Biochemist: The target is the ferredoxin subunit of the naphthalene 1,2-dioxygenase system from Cellvibrionales: MTTTTDTLIPAIDITDNKSVAVSLEGKNILICKSNGDYYAVDNQCTHQRAELTAGRIRNCYLACPLHGVRFDLRSGMPKGELTRVPLKTYPVSVAEDGNLHLVLD

The starting minibinder is: SGHLEFVRKMSELLREGEIDEGELERVFQEQHVLMTQSLDRDLEREGRSGEKEKARLRRALRKEMREHMQEIIEDEMEARRRRALQ

Predicted starting complex, target first:
């Protein structure tokens, strides 16, 4: 049985290729939308620990605002070589009430 | 911050016709110098200042920036095609 956490963020509030930061259970999480799908990752770039808030999203890749390190939102894996450490990802679903829910564990 | 704001501005200038692709390339080369300096300072702060490591990360940064430039160009060319079809 998978336990989800209600983010209190309606799915419709997130525009395609945009993101929203949320604090849940002591975790700083970035919820992203790309190509109609939702993704959630730790809101800290693994290159230089910068927050990823407002980073450019394109074709399911999120670019760090500081040096442009790109991460695949589907897997957390970096595309280039500036870091080899992936972002932690969290499964996302749209609940019947329209809110986004995450699996944090 | 640095990269985000730079990419937003370059995309805007290209869309508005204020720069062409050649001018975009020149501006990216200038930005690369600034980003390399930032990378070097971060590495020194972390105690990772060996010359082989710096060289590797500078190459990775150059590749990353070139790909971002290519994405900006591709997106604008696609946008122009869509506008031409309206």
């Amino acid at each position: 049985m998978t336990t989800t956490t209600d983010t209190l963020i309606p799915a419709i509030d997130i525009t395609d290729n945009k993101s929203v930061a949320v604090s849940l259970e002591g975790k700083n999480i970035l919820i992203c939308k790309s190509n109609g799908d939702y993704y959630a990752v730790d809101n800290q770039c693994t290159h230089q620990r910068a927050e990823l808030t407002a980073g450019r999203i394109r074709n399911c890749y999120l670019a760090c605002p500081l040096h442009g390190v790109r991460f695949d939102l589907r897997s957390g894996m970096p595309k280039g070589e500036l870091t080899r450490v992936p972002l932690k990802t969290y499964p996302v679903s749209v609940a019947e009430d329209g809110n986004l829910h995450l699996v944090l564990d | 911050s640095g990269h985000l704001e730079f990419v937003r501005k370059m995309s805007e200038l290209l869309r508005e016709g204020e720069i062409d692709e050649g001018e975009l390339e020149r501006v990216f080369q200038e930005q690369h110098v600034l980003m390399t300096q930032s990378l070097d300072r971060d590495l020194e702060r972390e105690g990772r200042s060996g010359e082989k490591e710096k060289a590797r990360l500078r190459r990775a940064l150059r590749k990353e920036m070139r790909e971002h430039m290519q994405e900006i160009i591709e997106d604008e060319m696609e946008a122009r095609r869509r506008r031409a079809l309206q």

Structural biologist: Every structure and binding outcome here is computed rather than measured.

Biochemist: The binder's H3 makes a backbone hydrogen bond with target P65 and rests against H67 and G68, while binder L39 only grazes target H47 and H67. Would H3->F with L39->I disrupt binding?

Structural biologist: No, predicted binding improves, so this becomes the parent sequence. F3 keeps those contacts and adds a backbone hydrogen bond with target L66, and I39 settles against target H67, though binder L4 leaves target A54. A snugger fit around this loop may explain the gain, but neither substitution can take sole credit.

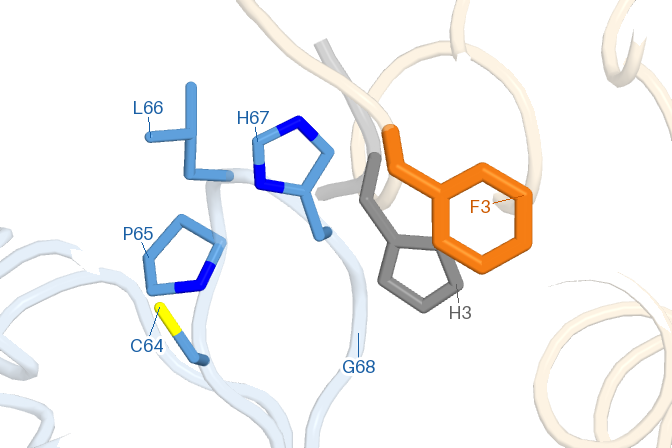
H3->F beside target P65, L66, H67 and G68, with the old side chain gray, the new one orange and target residues blue. In every panel, a dashed line is a polar contact in that particular model; a bond that most other predictions lack is treated as absent in the text.

Biochemist: Binder L61 touches target L82, and binder H68 hydrogen-bonds to the target's G68 backbone while contacting G68 and R70. What do L61->Y and H68->I do to binding?

Structural biologist: They greatly impair predicted binding. Y61 still meets target L82 and I68 meets target R70, but isoleucine's side chain cannot hydrogen-bond, which may be part of the cost. Binder I39 and E64 also lose their packing against target H67 and G68, respectively.

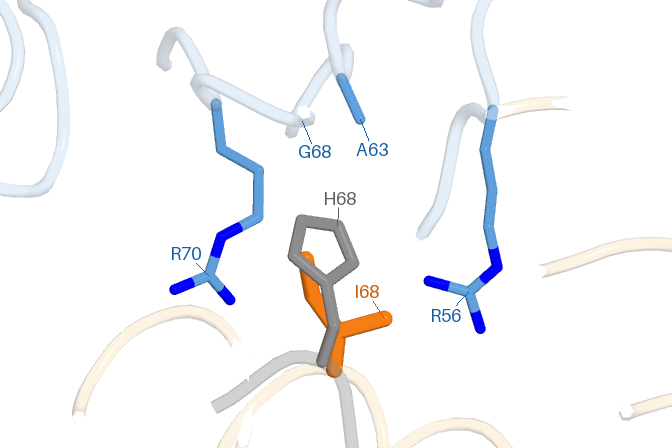
H68->I near target R56, A63, G68 and R70.

Biochemist: Binder F3 lies along the target's P65 to G68 stretch, and binder E71 forms salt bridges with target R58 and R70. Where does a variant with F3->V and E71->P land relative to the parent sequence?

Structural biologist: Far below it in the predictions. V3 keeps the backbone bonds but no longer reaches target H67, and P71 loses both salt bridges. Proline may also distort the binder's third helix.

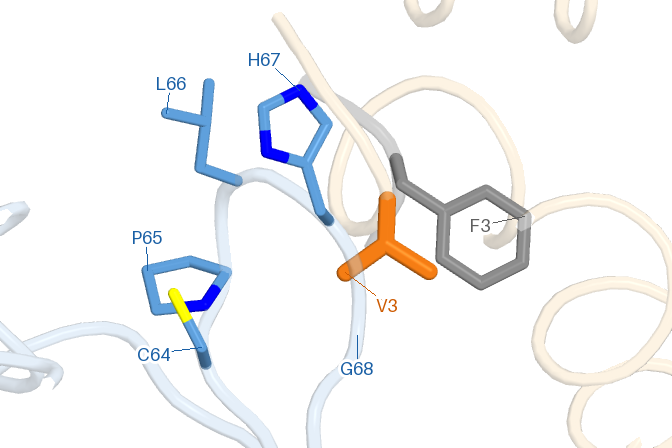
F3->V beside target P65, L66, H67 and G68.

Biochemist: Binder A60 sits against target E81 and L82. With A60->M, plus E71->D at the salt-bridging position, is binding more or less avid?

Structural biologist: Much less avid, by prediction. No reliable pose emerges, so contacts cannot explain it. Methionine might crowd the alanine's site, and aspartate has less reach than glutamate.

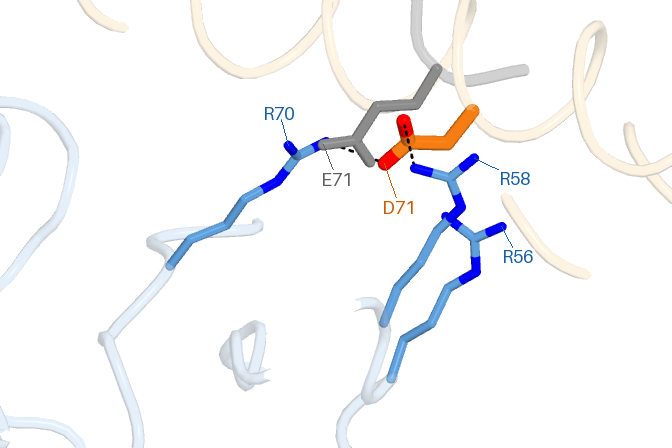
E71->D near target R56, R58 and R70.

Biochemist: Binder M35 leans on target H67. Would M35->L disrupt binding when combined with E71->Q, opposite target R58 and R70?

Structural biologist: Yes, modelled binding falls sharply. L35 still touches target H67, and Q71 touches target R58, but both salt bridges vanish. Glutamine is about the size of glutamate, so the missing charge is my suspect, although it isn't isolated here.

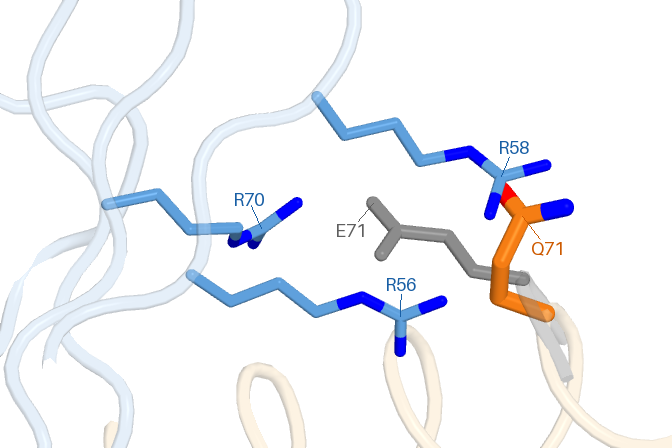
E71->Q near target R56, R58 and R70.

Biochemist: Binder L4 nestles among target G55, A63, C64 and P65, with a backbone bond to P65, and binder E67 pairs with target R70. Explain what L4->T and E67->W do.

Structural biologist: They severely weaken computed binding. T4 only skims the target and loses its backbone bond, while W67 touches target R70 without a salt bridge. Binder E71 loses its bridge to that arginine too. New contacts, including a bridge from binder K63 to target E81, apparently cannot compensate.

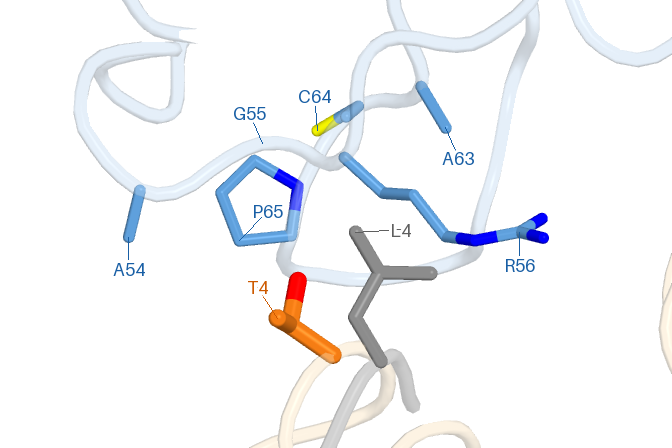
L4->T among target A54, G55, A63, C64 and P65.

Biochemist: Binder H68 bonds to the target's G68 backbone and lies against R70. Where does H68->Q alone land?

Structural biologist: Above the parent sequence in predicted binding, so it is carried forward. Q68 keeps both interactions. Binder V7 gains contact with target R56, while some packing on target L82 and R70 is lost elsewhere. A flexible amide may make the hydrogen bond more comfortably, but the contacts don't clearly explain the gain.

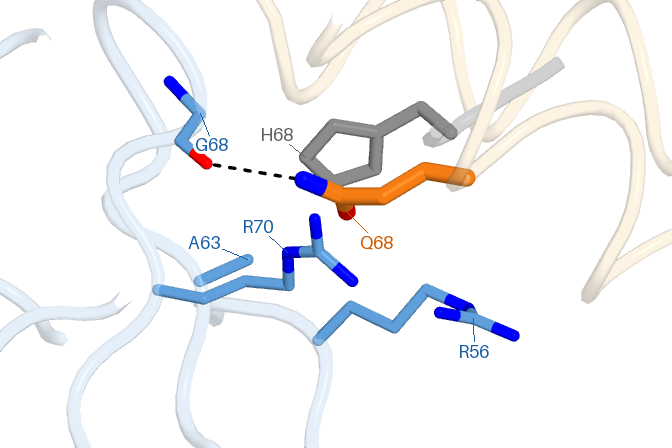
H68->Q near target R56, A63, G68 and R70.

Biochemist: Binder F3 contacts target P65, H67 and G68, with backbone bonds to P65 and L66. Does the F3->W variant bind more or less avidly?

Structural biologist: Far less avidly, according to the prediction, and it has no dependable placement on the target. Tryptophan is also aromatic, so I infer that its larger double ring fits this loop poorly.

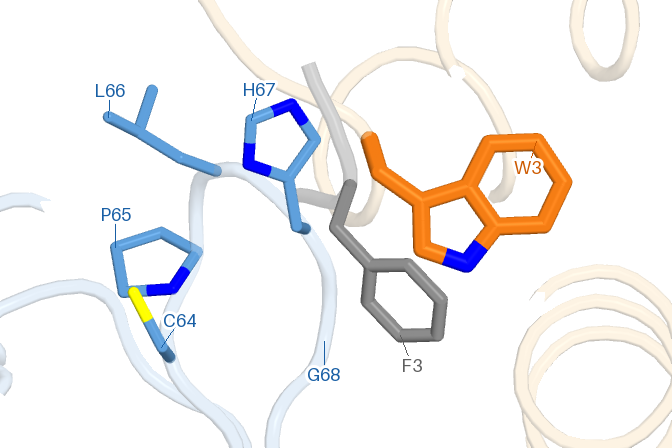
F3->W beside target P65, L66, H67 and G68.

Biochemist: Take F3->N at that same loop, with Q68->V where the binder bonds to the target's G68 backbone. Would they disrupt binding?

Structural biologist: Yes, the predicted loss is large, and the pose is too uncertain to read. Asparagine gives up the aromatic surface and valine the side-chain hydrogen bond, so either could be responsible.

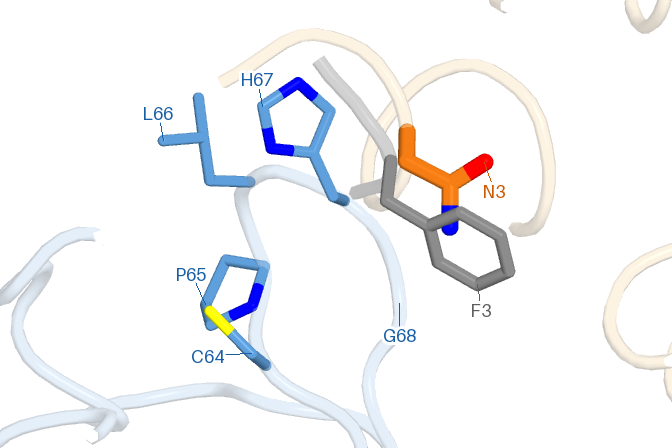
F3->N beside target P65, L66, H67 and G68.

Biochemist: Binder L4 holds target P65 through packing and a backbone bond, and binder A60 meets target E81 and L82. What do L4->I and A60->L do?

Structural biologist: They are expected to impair binding badly, with no trustworthy pose to inspect. Both positions stay hydrophobic, so shape may matter: isoleucine branches closer to the backbone, and leucine needs much more room than alanine.

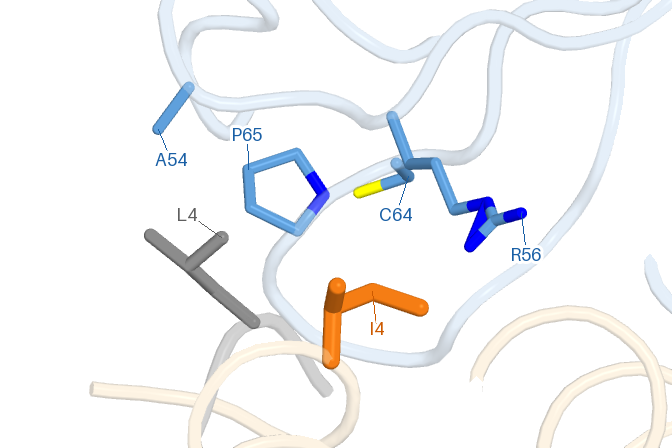
L4->I near target A54, R56, C64 and P65.

Biochemist: Binder D75 forms salt bridges with target R56 and R58. Where does D75->R land relative to the parent sequence?

Structural biologist: Far below it, as computed, and without a convincing bound arrangement. Reversing the charge probably replaces attraction to two arginines with repulsion.

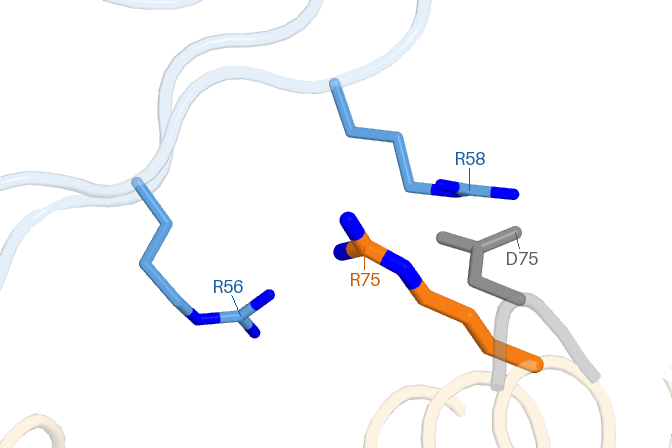
D75->R near target R56 and R58.

Biochemist: Binder E64 pairs with target R70, and binder F3 covers the loop around target H67. Do F3->I and E64->Y make binding more or less avid?

Structural biologist: Much less avid in the model, which gives no reliable contacts. Losing the ring at position 3, the negative charge at 64, or both could account for it.

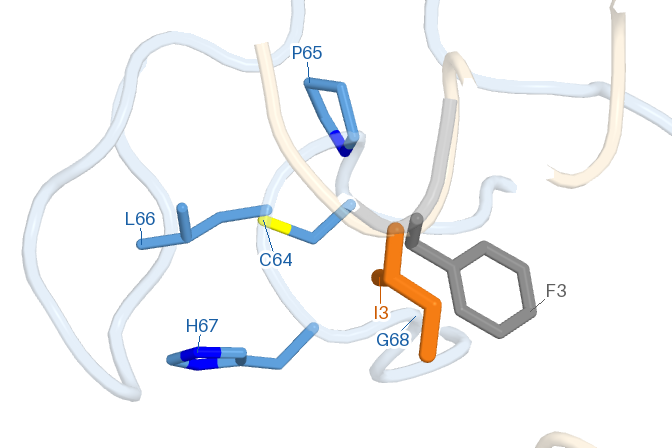
F3->I beside target C64 through G68, with the variant laid onto the parent sequence's pose.

Biochemist: Binder Q31 has no consistent target contact, while M35 rests on target H67. Would Q31->D with M35->R disrupt binding?

Structural biologist: Yes, predicted binding is weaker. D31 finds no steady partner either, and R35 merely brushes target L66 and H67, though binder E64 gains packing on target R70. A charged side chain may cover the histidine less well than methionine does.

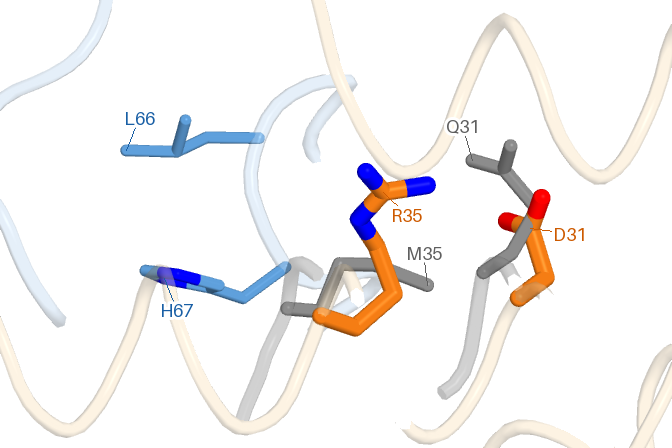
M35->R and Q31->D, shown with target L66 and H67.

Biochemist: Binder Q68 bonds to the target's G68 backbone, and binder E71 now bridges target R56, R58 and R70. Explain what Q68->Y and E71->D do.

Structural biologist: They greatly reduce modelled binding. Y68 hydrogen-bonds to target R56 instead of G68, D71 bridges only target R58, and binder V7 and D75 lose their packing and salt bridge, respectively, with target R56. The tyrosine may disturb that arginine's pairings while the shorter acid reaches fewer partners.

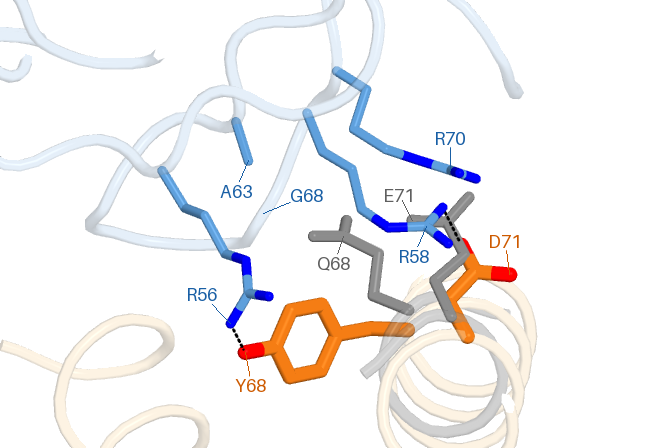
E71->D and Q68->Y near target R56, R58, G68 and R70.

Biochemist: Binder D42 touches target Q48. Where does D42->A land when paired with E71->A, opposite the three target arginines?

Structural biologist: Far below the parent sequence in predicted binding. A42 still touches target Q48, and A71 touches target R58 but forms no salt bridges. That loss is the likelier cause, since every variant replacing E71 so far fares poorly, though always alongside another substitution.

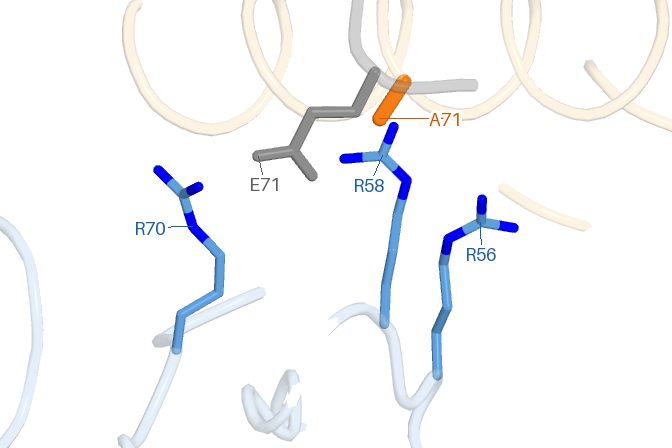
E71->A near target R56, R58 and R70.

Biochemist: Binder L57 lies against target L82. With L57->Q, plus D42->A beside target Q48, is binding more or less avid?

Structural biologist: More avid, by prediction, and both substitutions are kept. A42 retains its contact, while Q57 hydrogen-bonds to target H47 and the backbone of target L82. The amide plausibly satisfies polar groups that leucine cannot, though its effect isn't isolated. A42's presence here also points to E71->A as the previous variant's problem.

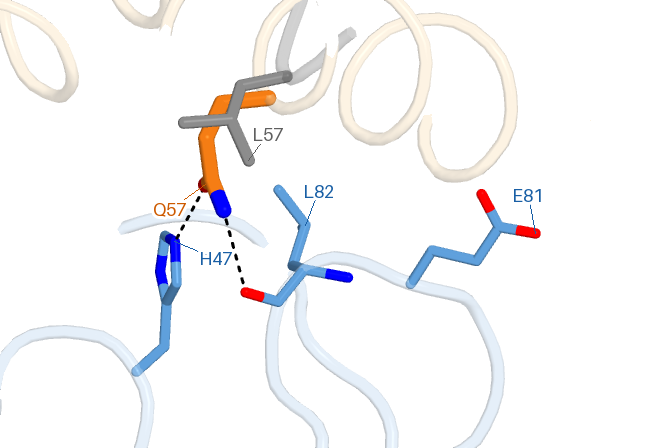
L57->Q near target H47, E81 and L82.

Biochemist: Which design is best overall?

Structural biologist: The one carrying H3->F, L39->I, D42->A, L57->Q and H68->Q. Its predicted binding is far better than the starting design's, and its interface is modelled with confidence: SGFLEFVRKMSELLREGEIDEGELERVFQEQHVLMTQSIDRALEREGRSGEKEKARQRRALRKEMREQMQEIIEDEMEARRRRALQ

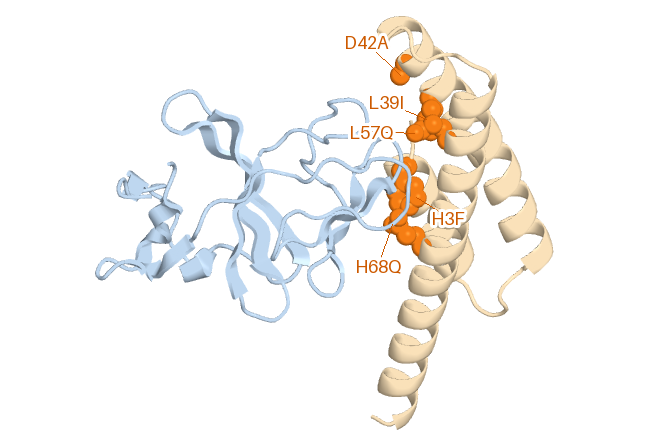
The whole final complex, with the target pale blue, the binder pale orange and side chains that differ from the start as orange spheres.

Biochemist: What does this target want from a binder?

Structural biologist: The predictions favor a close fit along the target's P65 to G68 stretch. On the binder, F3 and L4 supply hydrophobic packing and backbone bonds, while M35, I39 and the hydrogen-bonding S38 surround target H67. They also favor acids at binder positions 64, 67, 71 and 75, facing target R56, R58 and R70, with glutamate's reach apparently needed at 71. Glutamines at binder 68 and 57 bond to the target's backbone, and the small A60 sits against target E81 and L82.

The clearest things to avoid in the binder are tryptophan at 3 and arginine at 75, each very costly to predicted binding on its own. With less certainty, because those substitutions come in pairs, the predictions also discourage removing those acids, shortening E71, replacing L4, enlarging A60, putting arginine at 35, or giving up the bond from position 68 to target G68.